# Reading a Two-Helix Minibinder Against a Fungal N-terminal Domain, Mutation by Mutation

Our target today is the Fungal N-terminal domain-containing protein from the Colletotrichum gloeosporioides species complex; the sequence shown may be one domain of it. Nothing you will hear about was made or tested in a laboratory: the structures, the contacts and the effects on binding are all computed predictions.

Target sequence: MEAAAGIVGLLSFAGQLLNGLVKLNEYIQDQRESDIRTENATRETELMISTITGLRSALQSVKDSNSTCDGTPWASHIVTLHTQLERCSRDLDDWVENHKPPSGPSSKRQKVSEVLQNRRVRAVRTLESKLVSHRAQISLSIGALNMWVYLSMLEVTILGL

Starting binder, 63 residues: DERKEKARELKEKAKSYMKMMIEALKELNESDDDDDGDSLEALVEQYLIFAAALMDEIEDILE

Predicted structure:
Amino acid sequence: MEAAAGIVGLLSFAGQLLNGLVKLNEYIQDQRESDIRTENATRETELMISTITGLRSALQSVKDSNSTCDGTPWASHIVTLHTQLERCSRDLDDWVENHKPPSGPSSKRQKVSEVLQNRRVRAVRTLESKLVSHRAQISLSIGALNMWVYLSMLEVTILGL
Amino acid sequence: DERKEKARELKEKAKSYMKMMIEALKELNESDDDDDGDSLEALVEQYLIFAAALMDEIEDILE
């Protein structure tokens, strides 16, 4: 059974993912020594925040318009989007679990050793790479969502000719 | 009358490309992260471009 709460559930999950991204961005920015890789990861996190915010706006607009975007392709796409967000959330949670350094207000981990710095560089590069990949796929799915809605609006206009 | 028929024809073509794009996105989401993913992303982008071009044509007719 296609869930009648597909958009509502997706809106809720997008909000949860957005909150997680904001916390991740704060975590990355709290690193004592900012370098180019930290800046890139921050930028990609902010781009993802913007992307998910845009998705939430698009979904809210569909919900508010009481649009009749129905049918198997629409319902399937809502499920696909939900799954894409779940995969992104899971990858971020896994990254945080596997790469959280000893936290503290002091910067006693700064310049510890070349081995630790190389592990940190790899971890940040991994995060950036995953964010880029997830954002690319989610953006395509948002594009499809918006175009389906627009096509539905054009259909109404054509009927009015 | 011809405007309405042409617009409807273009709309059905655009809808077909949109259905193919949605199916490709579903396959992309279900596949492992491998070489097939890059090919599917390119295919999705092609369908997006084709559908957008058709929608532009519809807009011209409706103008």
């Amino acid at each position: 059974m296609e869930a009648a709460a597909g958009i509502v559930g997706l809106l809720s999950f997008a909000g949860q993912l957005l909150n997680g991204l904001v916390k991740l961005n704060e975590y990355i920015q709290d690193q004592r020594e900012s370098d180019i890789r930290t800046e890139n990861a921050t930028r990609e996190t902010e781009l993802m925040i913007s992307t998910i915010t845009g998705l939430r706006s698009a979904l809210q607009s569909v919900k508010d318009s009481n649009s009749t975007c129905d049918g198997t392709p629409w319902a399937s796409h809502i499920v696909t989007l939900h799954t894409q967000l779940e995969r992104c959330s899971r990858d971020l949670d896994d990254w945080v679990e596997n790469h959280k350094p000893p936290s503290g207000p002091s910067s006693k981990r700064q310049k510890v050793s070349e081995v630790l710095q190389n592990r940190r560089v790899r971890a940040v590069r991994t995060l950036e790479s995953k964010l880029v990949s997830h954002r690319a796929q989610i953006s395509l799915s948002i594009g499809a969502l918006n175009m389906w809605v627009y096509l539905s609006m054009l259909e109404v206009t054509i009927l009015g000719l | 009358d011809e405007r309405k028929e042409k617009a409807r024809e273009l709309k059905e073509k655009a809808k077909s490309y949109m259905k193919m794009m949605i199916e490709a996105l579903k396959e992309l989401n279900e596949s492992d992260d491998d070489d097939d993913g890059d090919s599917l992303e390119a295919l999705v982008e092609q369908y997006l471009i084709f559908a957008a071009a058709l929608m532009d044509e519809i807009e011209d007719i409706l103008e």

The starting binder is a pair of helices joined by an acidic loop, and both helices lie against helical parts of the target. Helix 1 does much of the work. Near its beginning, K4 and A7 reach the target's L161 and I158. K11 forms a salt bridge with the target's E155. Further along, K15, M18, K19 and I22 gather around W148, with M18 also touching A144 and M147, and I22 also touching P73 and H77. L25 sits on H77 and L140, and N29 closes the helix near T80, T83, Q84 and R87.

Helix 2 runs alongside. E41 and V44 meet L140, L48 meets M147, M55 spreads over M147, Y150, L151 and L154, and L62 rests near T157, I158 and L161. So this is a largely greasy surface with a few charged and polar spots at its rim.

At each step we change the baseline, meaning the best design so far, and compare the result with it.

## Step 1: A7W and L28Y

The A7W and L28Y variant shows much poorer predicted binding, so the baseline stays as it is. Both mutations are in helix 1. A7 is a small residue resting on the target's I158; W7 instead spreads over L151, L154, E155 and L159. L28 touches Q137, and Y28 still does. The whole binder shifts in the model, and K11 loses I158, K15 loses L151 and M18 loses M147. A likely reason is size: tryptophan is far bulkier than alanine and may push the helix out of place. The two changes come together, though, so neither can be blamed for certain.

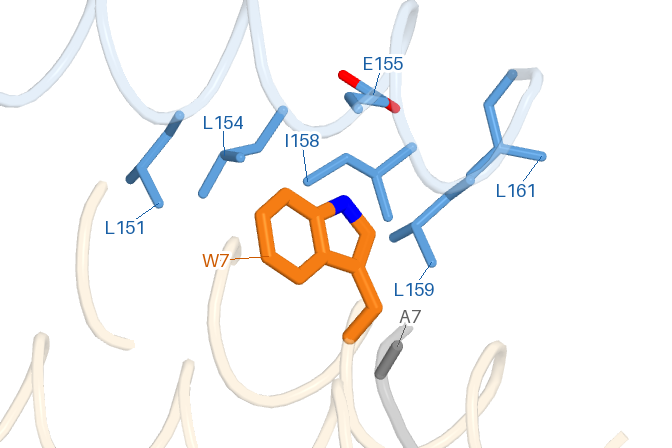
Close-up of A7W, old side chain gray and new one orange, with target residues L151, L154, E155, I158, L159 and L161 in blue. The close-ups each come from a single predicted structure, whose polar contacts are dashed; the description keeps to bonds found in a majority of the models.

## Step 2: L25T and E41R

When L25T and E41R are introduced, the complex with the target is predicted to be much weaker, and the baseline is kept. In helix 1, L25 packs against the target's H77 and L140. T25 makes only faint contact with H77, T80, Q84 and S141. At the start of helix 2, E41 lies on L140, while R41 just grazes Q137 and L140. N29 also loses its contact with Q84. Threonine is smaller and more polar than leucine, which probably costs greasy contact here, but the pair doesn't tell us how much each mutation contributes.

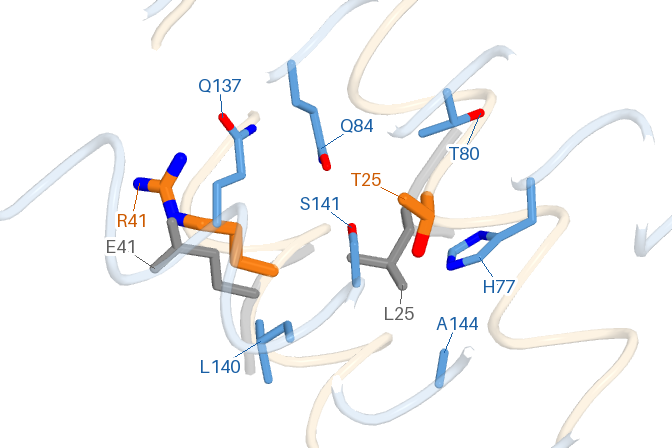
Close-up of L25T and E41R with target residues H77, T80, Q84, Q137, L140, S141 and A144.

## Step 3: K11R and K26S

What K11R and K26S do to predicted binding is leave it about as it is, so neither is carried forward. K11, in helix 1, forms a salt bridge with the target's E155 and also touches L151 and I158. R11 keeps all of that, reaches L154, and its side chain hydrogen-bonds to the backbone of L151. K26 skims S76 and T80; S26 skims T80 alone. Elsewhere K19 loses W148, M55 loses L154 and E59 loses Y150, which may offset the gains. Arginine and lysine both carry a positive charge, so either can plausibly answer E155.

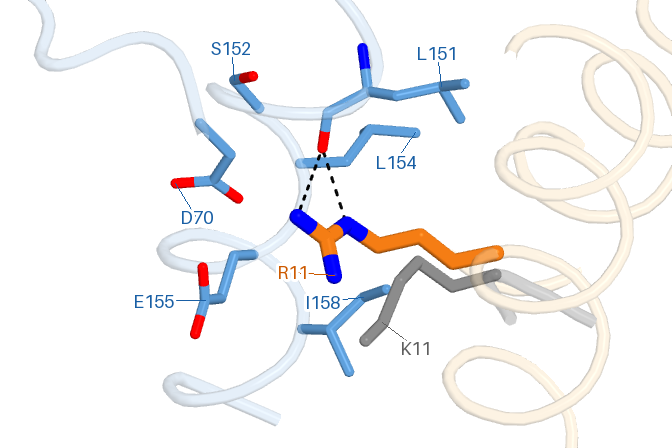
Close-up of K11R with target residues D70, L151, S152, L154, E155 and I158.

## Step 4: M55A

With M55A, the predicted affinity of the binder for the target rises, and the mutation joins the baseline. M55 sits in helix 2, where its long side chain covers the target's M147, Y150, L151 and L154. A55 has only a light touch on Y150. E41 also loses L140, and E59 loses its packing against Y150. On paper this is a loss of contact everywhere we look, so the contacts don't explain the gain. What we can take away is that the model doesn't need a large side chain here.

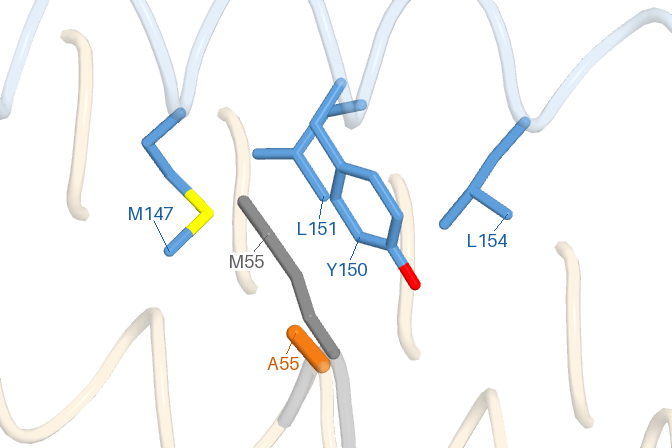
Close-up of M55A with target residues M147, Y150, L151 and L154.

## Step 5: K4F

With K4F, the association of this binder with the target seems to hold in the predictions, and the baseline, now carrying M55A, is unchanged. K4 is near the beginning of helix 1, against the target's L161. F4 rests on the same leucine. Around it, K15 gains a salt bridge with E155, E41 regains L140 and A55 packs on Y150, while L62 loses L161. An aromatic ring and the greasy part of a lysine can both lie against a leucine, which may be why the swap matters little.

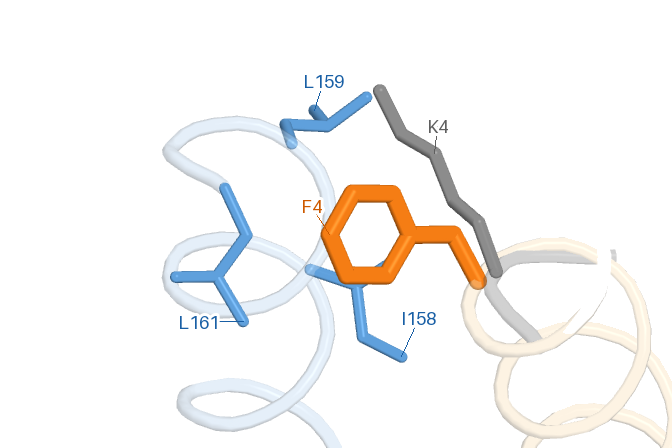
Close-up of K4F with target residues I158, L159 and L161.

## Step 6: K19R

The K19R variant shows essentially unchanged predicted binding, so K19 remains in the baseline. This residue is midway along helix 1, resting on the target's P73. R19 stays on P73 and adds a contact with W148. The positive charge is the same and the side chain is similarly long, so a similar result is reasonable; the extra touch on W148 brings no clear predicted benefit.

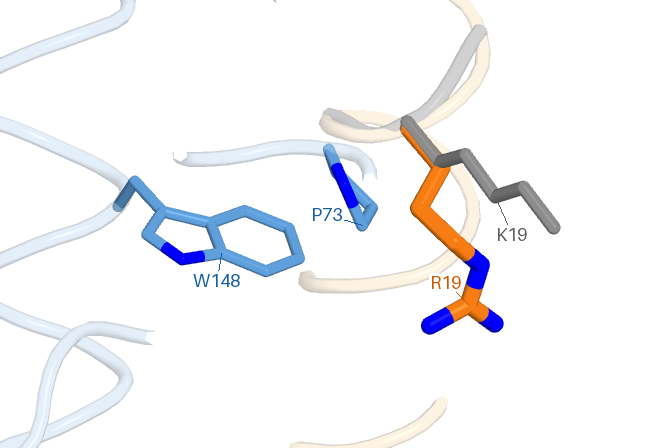
Close-up of K19R with target residues P73 and W148.

## Step 7: V44A and A52Q

When V44A and A52Q are introduced, the complex with the target is predicted to be tighter, and both mutations enter the baseline beside M55A. Both are in helix 2. V44 packs on the target's L140, whereas A44 only brushes it. A52 brushes M147, whereas Q52 packs against it. Nearby, M21 and E41 both pick up L140, and the side chain of N29 hydrogen-bonds to the backbone of T80, though N29 loses Q84. The longer glutamine can plausibly cover more of M147 than alanine can, but the two mutations arrive together and the credit can't be divided.

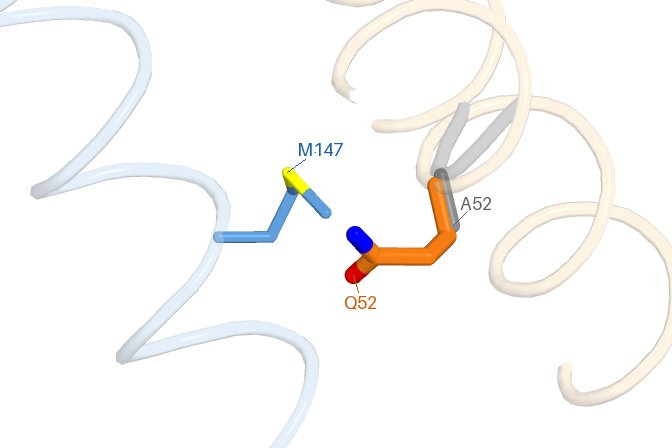
Close-up of A52Q with target residue M147.

## Step 8: M21V

What M21V does to predicted binding is leave it roughly where it was, and the baseline keeps M21. In helix 1, M21 packs on the target's L140 and A144. V21 is shorter and makes only slight contact with A144, and E41 loses L140 as well. Valine is still greasy, which may be enough at this spot; the lost contacts don't show up as a predicted penalty.

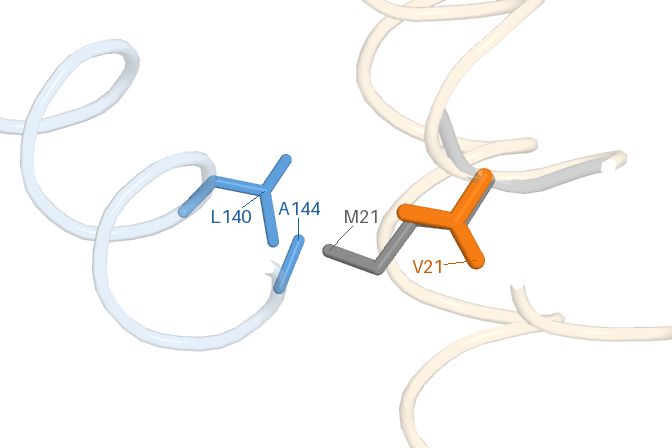
Close-up of M21V with target residues L140 and A144.

## Step 9: R8K

With R8K, the predicted affinity of the binder for the target stays about where it was, so R8 is retained. R8 is in the early part of helix 1 and makes only glancing contact with the target's I158 and L159. K8 does the same with I158 alone. The charge is preserved and there is little contact to lose, so a quiet result makes sense.

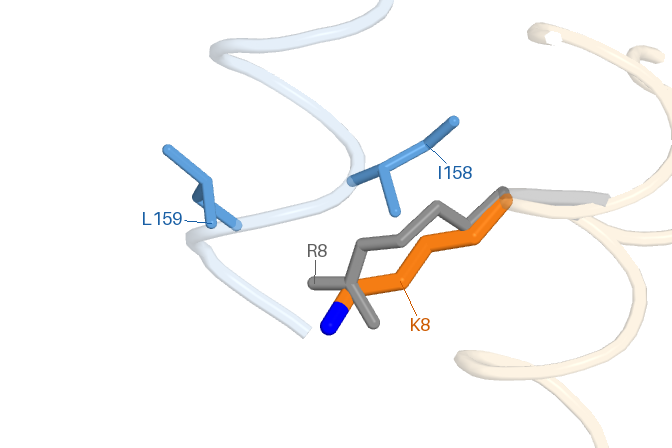
Close-up of R8K with target residues I158 and L159.

## Step 10: K11R and I22Y

With K11R and I22Y, the association of this binder with the target seems to deteriorate in the predictions, and the baseline stands. R11 keeps the salt bridge with the target's E155, adds one with D70, and its side chain hydrogen-bonds to the backbone of L151. I22, further along helix 1, normally sits among P73, H77 and W148. Y22 leaves P73 and W148, packs on S76 and H77, and its side chain hydrogen-bonds to the backbone of S76. Step 3 pairs K11R with a different change and finds little effect, so suspicion leans towards I22Y. Tyrosine is bulkier and more polar than isoleucine, and may suit this greasy patch less well.

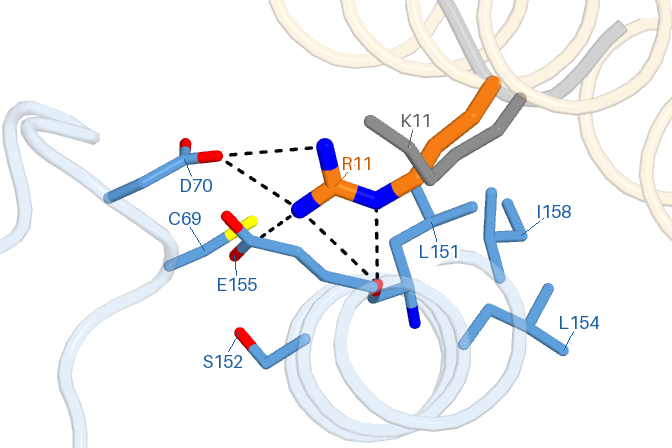
Close-up of K11R with target residues C69, D70, L151, S152, L154, E155 and I158.

## Step 11: R3N

The R3N variant shows practically unchanged predicted binding, and R3 stays in the baseline. R3 is at the very start of helix 1, where it only just touches the target's L161. N3 has no lasting contact with the target at all. A side chain contributing so little can probably be shortened at little cost.

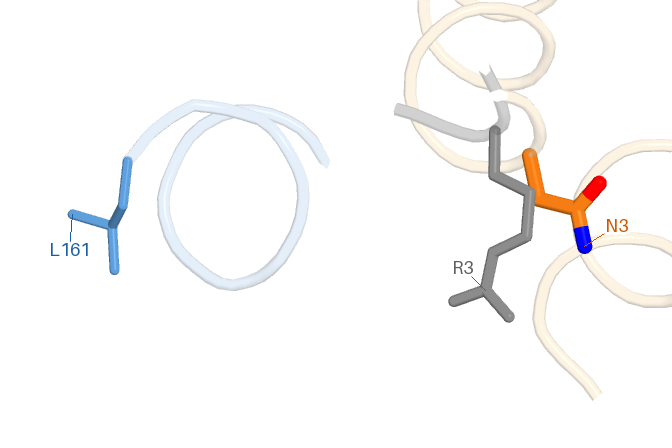
Close-up of R3N with target residue L161.

## Step 12: N29F and A55P

When N29F and A55P are introduced, the complex with the target is predicted to be weaker, so neither is kept. At the end of helix 1, the side chain of N29 hydrogen-bonds to the backbone of the target's T80, its own backbone hydrogen-bonds to R87, and it packs on T83. F29 gives up those hydrogen bonds and packs on T80, Q84 and Q137. In helix 2, P55 touches M147 and Y150 just as A55 does. K15 also loses W148 and L151. Phenylalanine can't replace asparagine's polar side chain, and proline tends to disturb a helix; either could matter, and this step doesn't separate them.

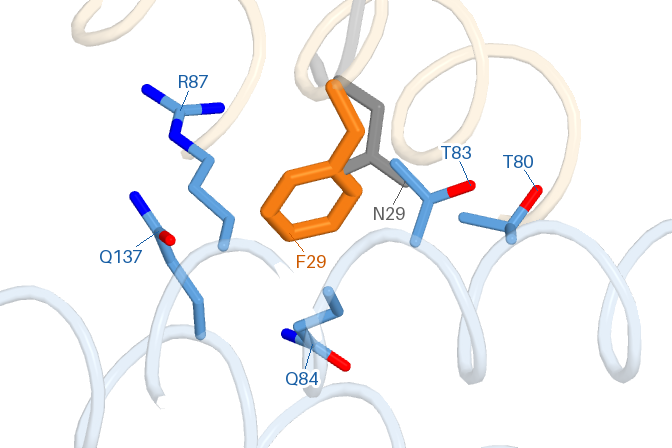
Close-up of N29F with target residues T80, T83, Q84, R87 and Q137.

## Step 13: E45M and L62M

What E45M and L62M do to predicted binding is leave it much as it is, and the baseline doesn't change. Both are in helix 2. E45 packs on the target's L140, and M45 does too. L62, near the far end, packs on L161; M62 holds that contact and adds L154 and T157. E41 also gains a hydrogen bond to Q137. Methionine is greasy and flexible, so it plausibly suits both places, yet the added contacts bring no clear predicted gain.

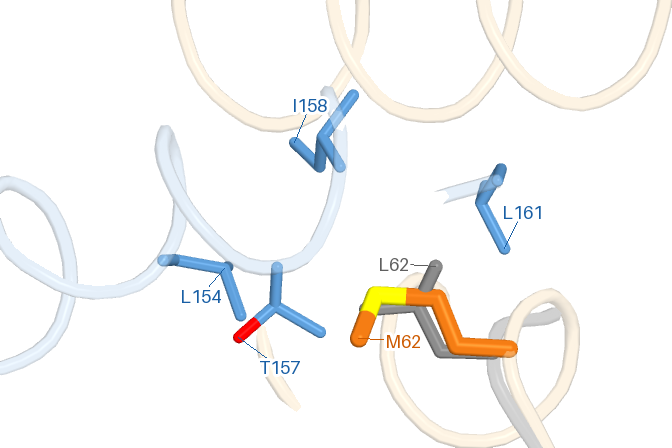
Close-up of L62M with target residues L154, T157, I158 and L161.

## Step 14: K4L and I22P

With K4L and I22P, the predicted affinity of the binder for the target falls sharply, and the baseline is retained. Both mutations are in helix 1. L4 moves from the target's L161 to I158. P22 keeps H77 but loses P73 and W148. The binder shifts as a whole, K15 loses W148 and L151, and M18 loses A144. Proline fits poorly in the middle of a helix, so I22P is the likelier cause, especially as K4F in step 5 is tolerated. Still, K4L isn't tested alone.

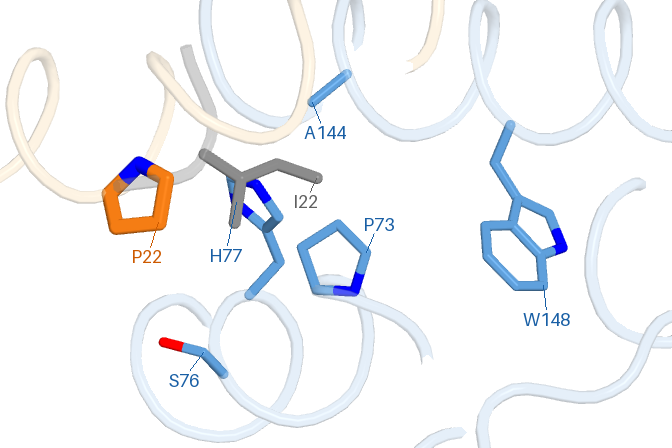
Close-up of I22P with target residues P73, S76, H77, A144 and W148.

## Step 15: E45D and L48D

With E45D and L48D, the association of this binder with the target seems to deteriorate badly in the predictions, so the baseline stays put. In helix 2, E45 packs on the target's L140 and L48 on G143 and M147. Neither D45 nor D48 keeps a steady contact, and the binder settles in a different position. K4 loses L161, A14 loses L151 and K15 loses W148. Putting a charged aspartate where a leucine meets M147 is probably costly, but E45D changes at the same time and may share the blame.

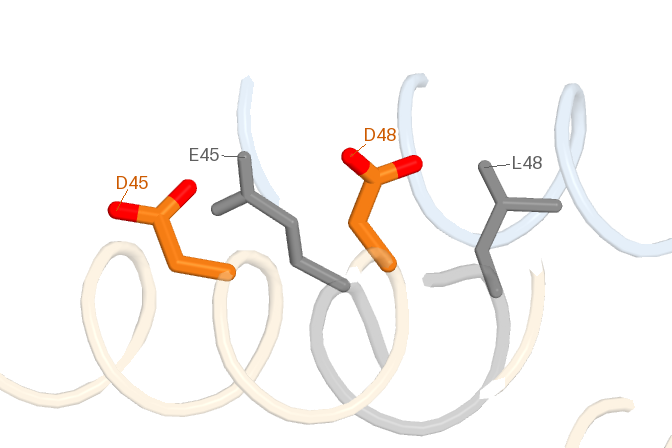
Close-up of L48D and E45D, with the old binder laid onto the new pose; no target residue is close enough to be drawn.

## Step 16: E41L

The E41L variant shows about the same predicted binding, and E41 remains in the baseline. At the start of helix 2, E41 packs on the target's L140. L41 does so too and adds Q137. Leucine suits a greasy neighbour such as L140, but the contact already made by glutamate seems to serve about as well in the model.

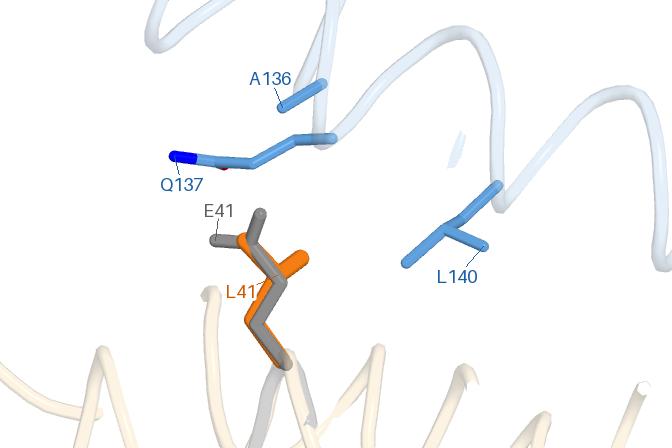
Close-up of E41L with target residues A136, Q137 and L140.

## Step 17: M18K

When M18K is introduced, the complex with the target is predicted to be much weaker, and M18 stays. It sits in the middle of helix 1, against the target's A144, M147 and W148. With K18, the model no longer settles on a placement we can trust, so there are no new contacts to compare. The plain inference is that a charged lysine is a poor replacement for a greasy methionine at this greasy spot.

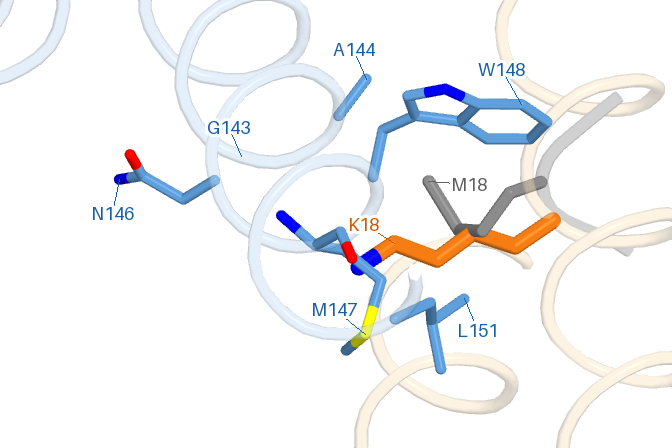
Close-up of M18K, with the variant laid onto the earlier design's pose and target residues G143, A144, N146, M147, W148 and L151.

## Step 18: N29E

What N29E does to predicted binding is leave it nearly as it is, so N29 is kept. N29 holds the target's T80 and R87 through hydrogen bonds and packs on T83. E29 gives up those hydrogen bonds but forms a salt bridge with R87 and packs on T83 and Q84. A negative charge facing a positive arginine is a sensible exchange, and it may make up for what is lost.

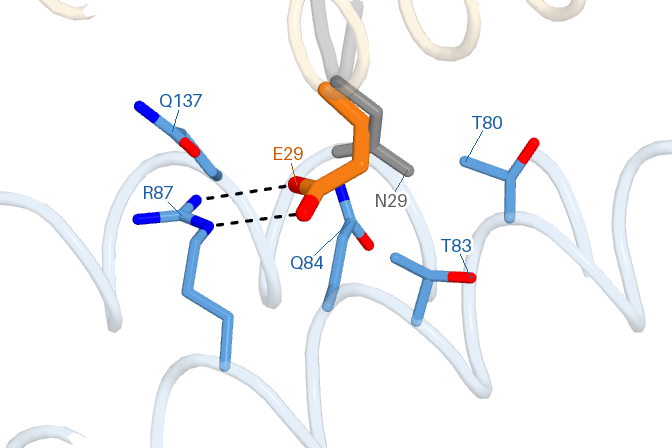
Close-up of N29E with target residues T80, T83, Q84, R87 and Q137.

## The design we end with

That completes the series. The best design is the one from step 7, the starting binder with V44A, A52Q and M55A, and it is predicted to bind better than the start.

Final binder: DERKEKARELKEKAKSYMKMMIEALKELNESDDDDDGDSLEALAEQYLIFAQALADEIEDILE

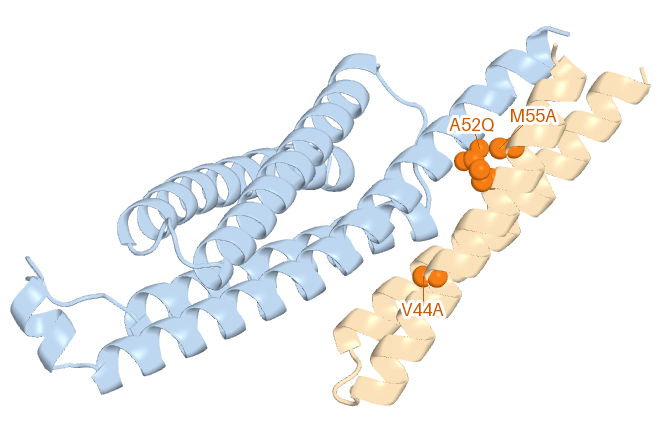
The whole final complex, target pale blue and binder pale orange, with the side chains that differ from the start as orange spheres.

## What this target wants from a binder

The predictions favor a greasy core along helix 1, facing the target's W148, A144, M147, P73 and H77. M18 is the clearest case: a lysine there, tested alone, is very costly. I22 belongs to the same patch, and both steps that replace it, with tyrosine or proline, do worse, though each carries a second mutation. L25 and, on helix 2, L48 also look best left greasy, with the same reservation. M21 is more forgiving, since valine does about as well.

Around that core, charge should match its partner. Position 11 wants a positive side chain for the target's E155, and lysine or arginine seems to serve. Position 29 wants a polar or negative one near T80 and R87: asparagine and glutamate come out alike, while phenylalanine appears only in a poorer pair.

Helix 2 needn't be bulky throughout. Alanine is favored over methionine at 55, even though the contacts don't say why. A44 and Q52 are favored as a pair. Position 41 accepts glutamate or leucine against L140.

The edges are lenient: R3N, K4F, R8K and K19R change little, so they are poor places to look for large gains. What the predictions advise against is charge in the greasy core, proline within the helices, and a very large side chain at A7, the last two resting on paired mutations. All of this remains a model's view, waiting for an experiment.